# Side chains at the interface of a minibinder and a DUF1122 protein

The target is a DUF1122 domain-containing protein from Sulfolobaceae.

Target sequence: MLQGNIGNYIIRIKNERKTHIRELSYFEIYLDNKLLGRCNYFSGRSQENYPAWLEIDYIPWLRKEKGDLEVEFFRLIFNFMPSNSRLFVTYDKDKETLELISRGFSAIDTPLGFALLKAGFTWFKLWYFPEGGNEGGPKIQANKPLNEKIGKKELEELLESEDIKNPEIKEWIINHVKGKFRNNVV

Starting minibinder sequence: MKELIKEYSDTLGVILKLELENGIYILTIVKPDGKEYHMYIKDKDDAKFMFKKQQTKARFALEPH

This is the structural model for those sequences.
């Protein structure tokens, strides 16, 4: 299911393993034999009021080598995930994002967070998981909205609640939420 | 005074507890090696979600393969 192309490159799924409960899986994502991330995916089909989630231990080499492809990668992730689901991206290997977060920047005011925003995720939260094996380290939670209307509302709330320092990011959000209200509505 | 909200344990020695103390949810995670970790969470729904996420991952580790 999670398969396709990013530019001229093919995404490959390797080492896929599924549990007997069939709602949880592990897999690894490669591009040209180079690991992009290790994932756990919970489909959430049997759970009311408990959203599906995807967790990725992400290696951000695409940004350095093919920056535009990072957004396309997360668009593939976004399209794979069900509506109203939650993505968790571990950013401990993303030195730039890690430094900005440590200095108090909001998630979307970082290269990783902005890539997730451009991919379609509309709600963000920072987590600091304790070190201890399976899932330690800093994570950005990025939510896929239930629908377009809820996504727009979430983006408006983001503008109101976050101290966005990069004007390019602020302008991107405004253009996607308030295109026809650009005159004097913030 | 802590109020116990949820708990889980399994045969590998994983223990999960979600407790409420002074308006803060405390998620305790005990790993198979016996080491203990804590997450402090203000939002009730986030706390319940995180407990279930940890429980789901613990059950995944119980499966063969």
């Amino acid at each position: 299911m999670l398969q396709g192309n990013i530019g001229n490159y093919i995404i490959r799924i390797k080492n896929e393993r599924k549990t007997h409960i069939r709602e949880l899986s592990y897999f690894e994502i490669y591009l040209d034999n180079k690991l992009l991330g290790r994932c756990n995916y919970f489909s959430g089909r049997s759970q009311e009021n408990y959203p599906a989630w995807l967790e990725i231990d992400y290696i951000p080499w695409l940004r350095k080598e093919k920056g535009d492809l990072e957004v396309e990668f997360f668009r593939l992730i976004f399209n794979f995930m069900p509506s109203n689901s939650r993505l968790f991206v571990t950013y401990d290997k993303d030195k730039e994002t890690l430094e900005l977060i440590s200095r108090g920047f909001s998630a979307i005011d970082t290269p990783l967070g902005f890539a997730l925003l451009k991919a379609g995720f509309t709600w963000f939260k920072l987590w600091y998981f304790p070190e201890g094996g399976n899932e330690g380290g800093p994570k950005i939670q990025a939510n896929k909205p239930l629908n377009e209307k809820i996504g727009k509302k979430e983006l408006e709330e983001l503008l109101e609640s976050e101290d966005i320092k990069n004007p390019e990011i602020k302008e991107w959000i405004i253009n996607h939420v308030k295109g026809k209200f650009r005159n004097n509505v913030v | 005074m802590k109020e116990l909200i949820k708990e889980y344990s399994d045969t590998l020695g994983v223990i999960l507890k979600l407790e409420l103390e002074n308006g803060i949810y405390i998620l305790t995670i005990v790993k198979p090696d016996g080491k203990e970790y804590h997450m402090y969470i203000k939002d009730k729904d986030d706390a319940k979600f995180m407990f279930k996420k940890q429980q789901t991952k613990a059950r995944f580790a119980l499966e063969p393969h």

All structures and binding outcomes here are a computer model's predictions, not measurements.

## The binder's helix and the strand before it

The starting design is the first reference. F49M, in the binder's helix, has a negative predicted effect. Phe49 lies against the target's Pro51, Trp53, Arg86 and Phe88, whereas methionine reaches only Arg86 and Phe88. Both side chains are hydrophobic, but a broad, rigid ring probably covers this patch better than a thin, flexible chain.

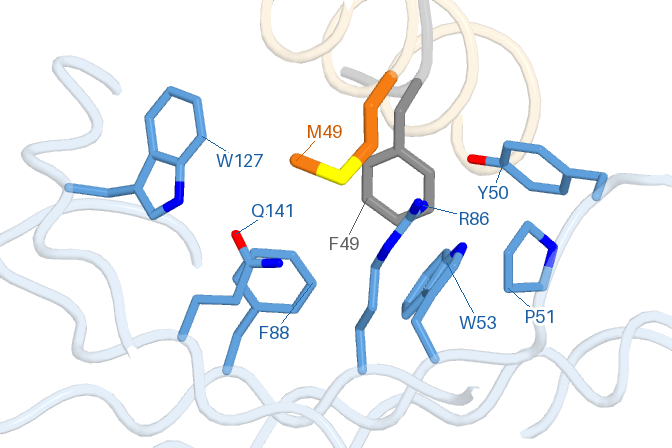
F49M is shown with the old side chain in gray, the new one in orange, and target residues including Pro51, Trp53, Arg86 and Phe88 in blue. In every panel, a dashed line is a polar contact in that particular model; the description keeps to bonds found in a majority of the models.

I41L, in the binder's fourth strand, leaves computed binding about the same, so the reference stays. Leucine is as large as isoleucine and meets the same target residue, Trp127. Elsewhere the binder's Phe60 loses touch with target Tyr26, at no evident cost.

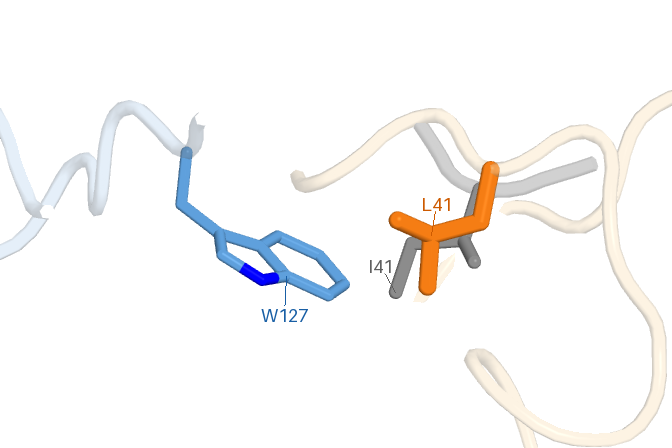
I41L is shown beside the target's Trp127.

With D46W, in the helix, computed binding goes down. Asp46 forms a salt bridge with the target's Lys125 and touches Trp127. Tryptophan keeps Trp127 and adds the target's Arg86, Trp123 and Gln141, but gives up the salt bridge. The binder's Glu63 also loses a hydrogen bond to the backbone of target His20. The wider contact apparently cannot repay these polar losses.

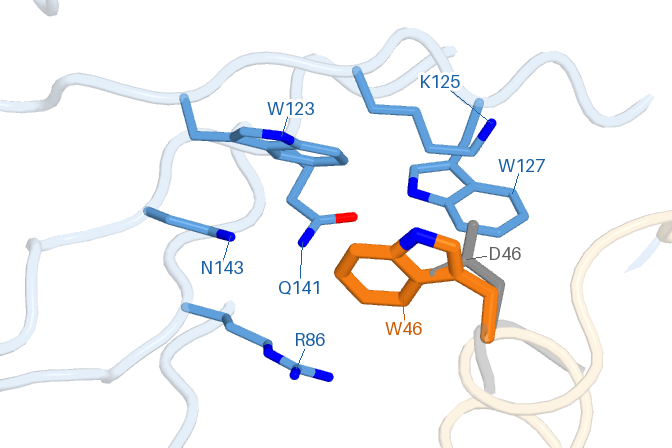
D46W is shown among the target's Arg86, Trp123, Lys125, Trp127 and Gln141.

K52F, further along the helix, gives a better predicted binder and becomes the reference. Lys52 rests against the target's Tyr50, and phenylalanine keeps that contact while also reaching Phe42. A ring plausibly suits these aromatic neighbors because it offers more nonpolar surface than lysine and has less flexibility to lose on binding.

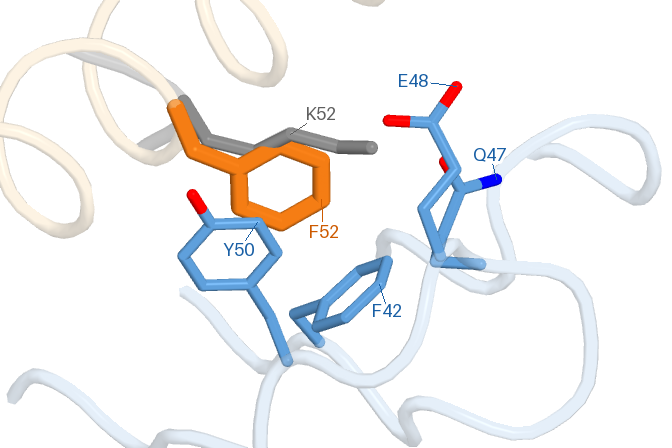
K52F is shown with the target's Phe42, Gln47, Glu48 and Tyr50.

F49V, made on this new reference, is predicted to destabilize the complex greatly. Phenylalanine spans the target's Pro51, Trp53, Arg86 and Phe88, but the valine variant cannot be placed reliably on the target, so there are no new contacts to compare. Valine may simply be too short to cover the patch, and its branching near the backbone is generally unfavorable in a helix.

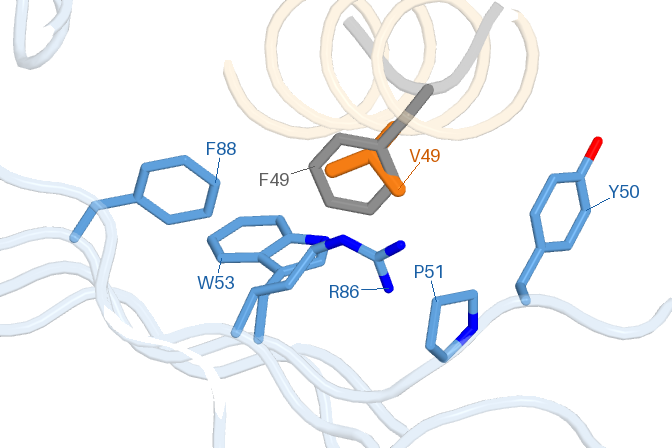
F49V is shown near the target's Pro51, Trp53, Arg86 and Phe88.

## The target's loops and aromatic strands

The predicted effect of R59I, late in the helix, is positive, and the mutation joins K52F in the reference. Arg59 has no lasting partner on the target, while isoleucine settles against Ile21 in a target loop. The binder's Lys57 and Phe60 now touch target Arg22, and Phe60 gains a backbone hydrogen bond to target Arg17, although binder Phe52 leaves target Phe42. The benefit may come from the new hydrophobic pairing, the adjustments around it, or both.

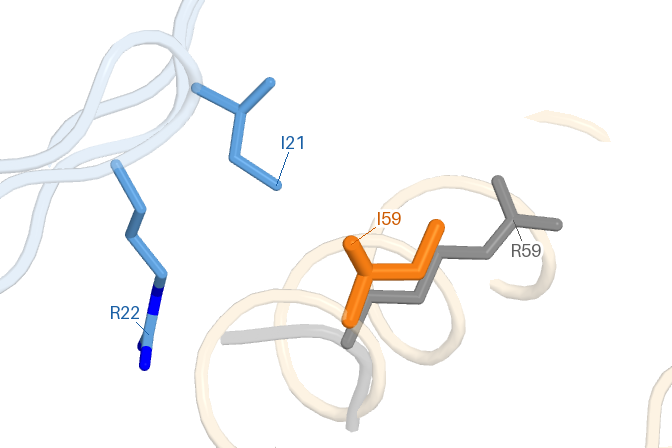
R59I is shown next to the target's Ile21 and Arg22.

The I41F variant is a far poorer predicted binder. Phenylalanine touches the target's Trp127 just as isoleucine does, and the binder's Met50 loses its contact with target Phe88. The larger ring may crowd its neighbors, though the contacts alone do not account for so large a drop.

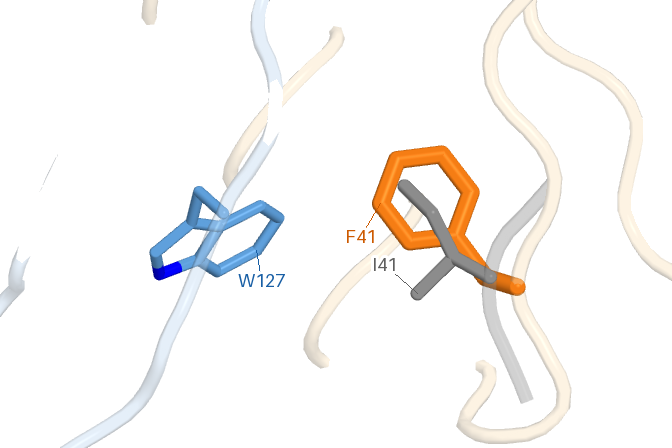
I41F is shown with the target's Trp127.

F49E makes the design less likely to bind, by the model. Glutamate keeps the target's Pro51 and forms a salt bridge with Arg86, but abandons Trp53 and Phe88. Binder Phe52 regains target Phe42, while the contacts with target Arg22 and the hydrogen bond to Arg17 that came with R59I disappear. Even a well-matched charge seems a poor exchange for aromatic packing here.

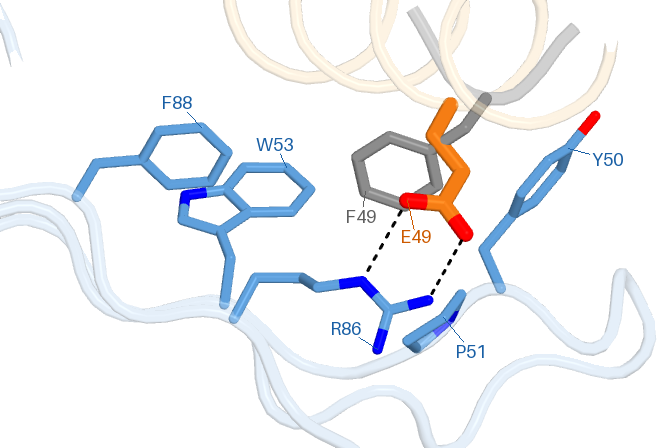
F49E is shown among the target's Pro51, Trp53, Arg86 and Phe88.

Computed binding goes down sharply with Y37K, in the fourth strand. Tyrosine and lysine both lie along Pro130 and Glu131 in a target loop, but in the variant the binder's Lys31 loses its contact and salt bridge with Glu131. A lysine near a glutamate looks attractive, yet this one may disturb an existing charge pair. It also removes a flat ring, a shape that generally sits well against proline.

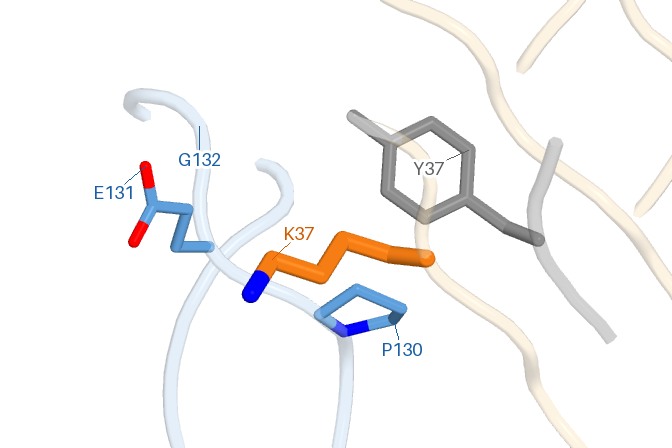
Y37K is shown alongside the target's Pro130, Glu131 and Gly132.

## The edges of the interface

K48E, in the helix, has an essentially neutral predicted effect and is not carried forward. Lys48 leans on the target's Tyr50, whereas glutamate only grazes it, and the binder's Lys6 picks up a hydrogen bond to that tyrosine. Tolerance of a full charge reversal suggests that little depends on the charge at this position.

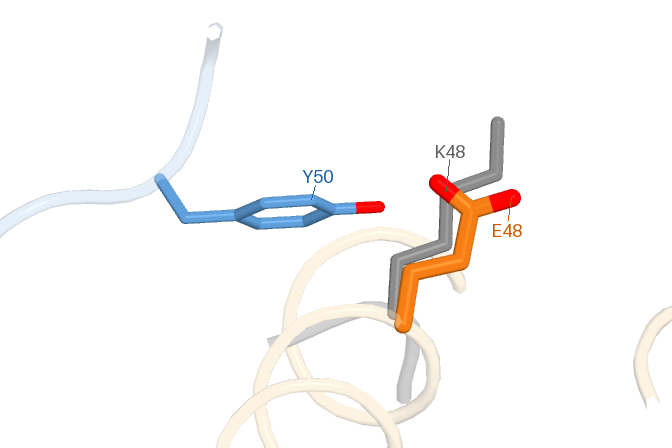
K48E is shown beside the target's Tyr50.

P64N, at the end of the helix, is predicted to stabilize the complex, and the reference now carries it with K52F and R59I. Neither side chain engages the target much: proline brushes its Arg17 and asparagine its Lys18. The larger changes lie elsewhere. Binder Asp46 gains a salt bridge with target Arg86, and binder Phe52 and Thr56 meet target Phe42 and Leu24, respectively. Meanwhile binder Lys57 and Phe60 leave target Arg22, and Phe60 loses its backbone hydrogen bond to Arg17. Removing proline's backbone constraint may let the helix settle differently, which would make the benefit indirect.

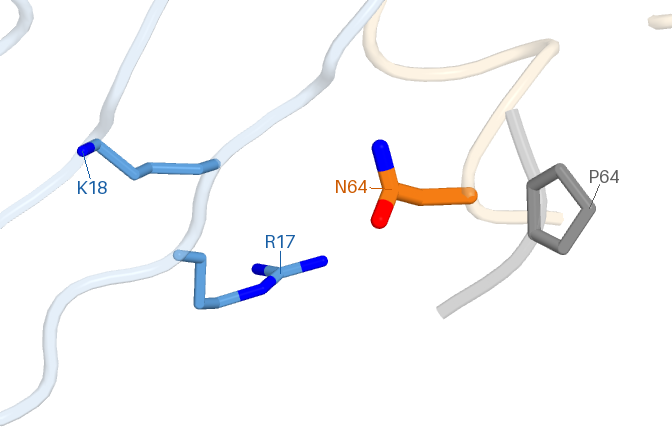
P64N is shown near the target's Arg17 and Lys18, with the old binder laid onto the new pose.

## Around the target's Glu55, Glu135 and Trp127

K57V, in the helix, yields a poorer predicted binder. In the reference, Lys57 forms salt bridges with the target's Glu55 and Glu135. Valine still touches Glu135 but has no charge to offer either glutamate, which is the likely cost. The binder's Asp46, Thr56 and Phe60 also lose their respective links to target Arg86, Leu24 and Lys18.

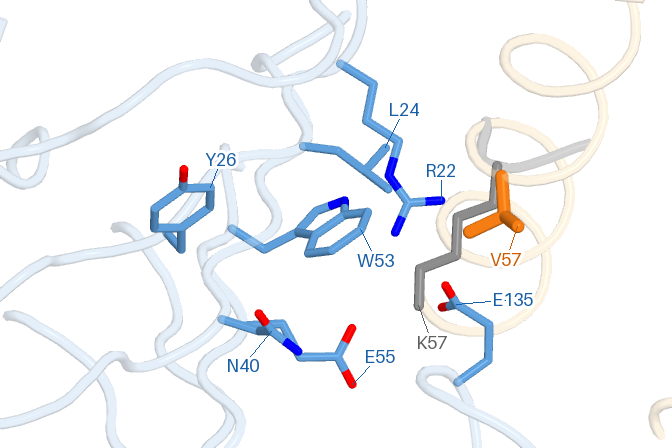
K57V is shown with target residues including Trp53, Glu55 and Glu135.

For K57S, the predicted effect is negative. Serine makes no persistent contact with the target, so the lysine's salt bridges are gone, and binder Phe60 again parts from target Lys18. Polarity alone appears insufficient without lysine's reach and charge.

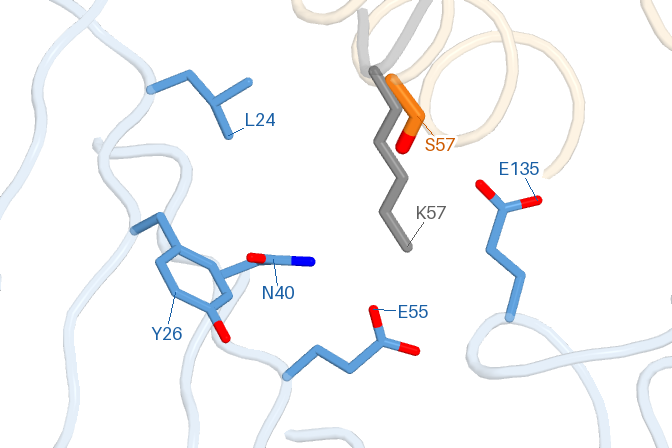
K57S is shown near the target's Leu24, Tyr26, Asn40, Glu55 and Glu135.

The I41A variant is much less likely to bind, by the model. Alanine falls short of the target's Trp127, and the salt bridges from binder Lys31 to target Glu131 and from binder Asp46 to target Arg86 are lost. The binder's Lys57 and Glu63 gain contacts with target Trp53 and Thr19, which evidently do not compensate. Read alongside leucine and phenylalanine, this suggests that position 41 needs a hydrophobic side chain within a narrow range of sizes.

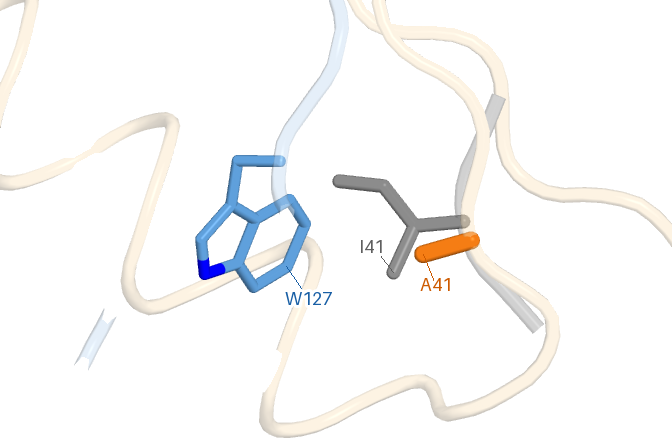
I41A is shown next to the target's Trp127.

K57Y is predicted to destabilize the complex. Tyrosine touches the target's Leu24, Asn40, Trp53 and Glu135 and makes a hydrogen bond to Glu55, in place of lysine's salt bridges. Binder Glu63 gains hydrogen bonds to the target backbone at His20 and Ile21, while binder Asp46 and Phe60 lose their links to target Arg86 and Tyr26. Valine, serine and tyrosine differ widely in size and polarity, so their shared lack of positive charge is the simplest explanation for their shared outcome.

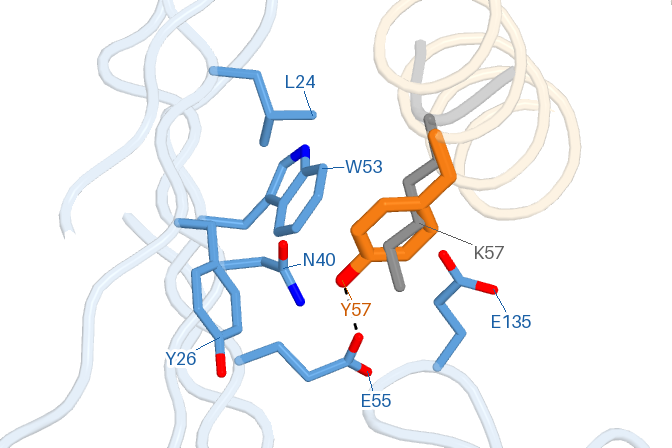
K57Y is shown among the target's Leu24, Asn40, Trp53, Glu55 and Glu135.

## Around the target's Trp53 and Pro130

With T56M, in the helix, computed binding goes down. Thr56 sits against the target's Leu24 and Trp53, and methionine keeps Leu24 but trades Trp53 for Phe42. The binder's Lys53, Lys57 and Phe60 gain contacts, while its Ile59 and Glu63 come away from target Arg22 and Ile21. The longer side chain may nudge the end of the helix off that loop.

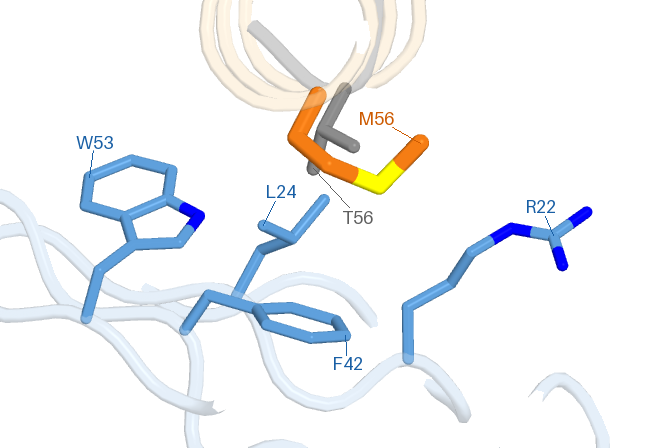
T56M is shown with the target's Arg22, Leu24, Phe42 and Trp53.

Y37F makes little difference to predicted binding, and the reference keeps its tyrosine. Phenylalanine preserves the contacts with the target's Pro130 and Glu131, and binder Glu63 gains one with target Thr19. Set against Y37K, this implies that the ring matters and the hydroxyl is dispensable.

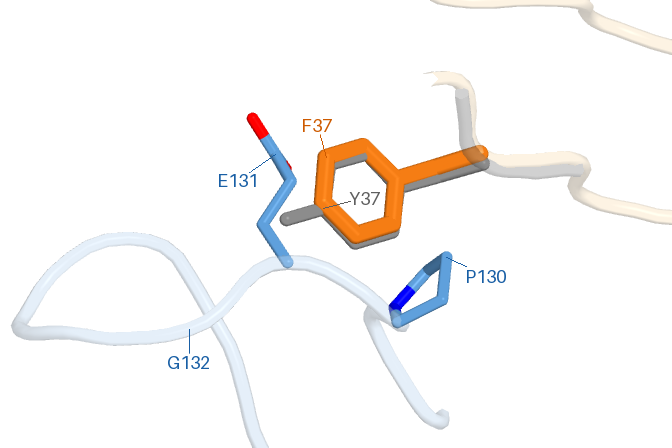
Y37F is shown beside the target's Pro130, Glu131 and Gly132.

K53Y, in the middle of the helix, has a strongly negative predicted effect. The binder's Lys53 lies against the target's Trp53 and Phe88 and forms a salt bridge with Glu55, a double role that suits a hydrocarbon chain with a charged tip. Tyrosine keeps Trp53, exchanges Phe88 for Phe129, and meets Glu55 with a neutral hydrogen bond. Binder Lys31 and Asp46 lose their salt bridges to target Glu131 and Arg86, and binder Phe52 leaves target Trp53. Lost charge and added bulk probably both contribute.

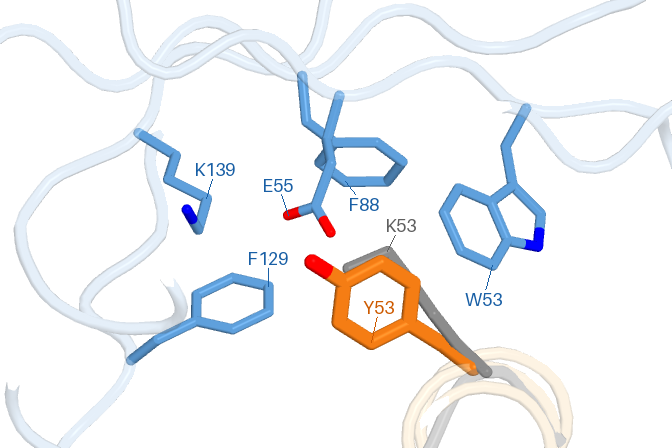
K53Y is shown among the target's Trp53, Glu55, Phe88 and Phe129.

## What this target wants from a binder

The best design in the series carries K52F, R59I and P64N. It is a far better predicted binder than the start, and its interface is modelled with confidence.

Final sequence: MKELIKEYSDTLGVILKLELENGIYILTIVKPDGKEYHMYIKDKDDAKFMFFKQQTKAIFALENH

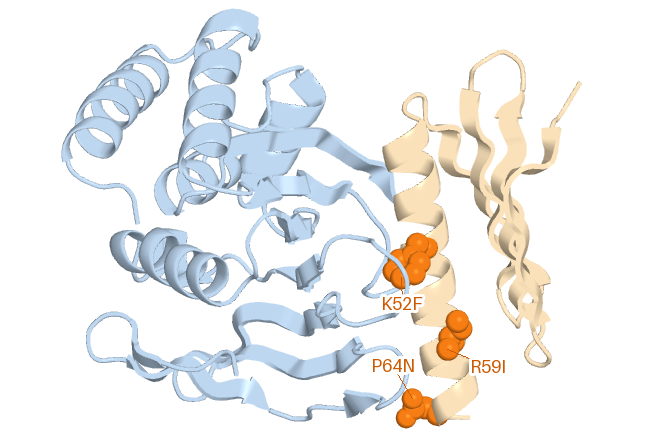
The whole final complex is shown with the target in pale blue, the binder in pale orange, and the side chains that differ from the start as orange spheres.

The predictions favor a binder that covers the target's aromatic surface with closely fitted side chains. On the helix, that means phenylalanine at 49, against target Trp53 and Phe88, and at 52, against target Phe42, Tyr50 and Trp53, with a compact threonine at 56. On the strand, it means an aromatic ring at 37 for target Pro130, and isoleucine or leucine at 41 for target Trp127. The binder's Met39, Met50 and Phe60 also make broad contact, though no variant tests them.

Around this packing, the model prefers complementary charges: lysines at 53 and 57 facing target Glu55, with Lys57 also reaching Glu135, and aspartate at 46 facing target Lys125 and Arg86. Toward the end of the helix, it favors a hydrophobic isoleucine at 59 and asparagine over proline at 64.

The changes to avoid, by these predictions, are removing the ring at 37 or 49, making 41 much smaller or larger, lengthening 56 to methionine, and replacing the salt-bridging residues at 46, 53 or 57 with neutral ones, even when the replacement touches more of the target.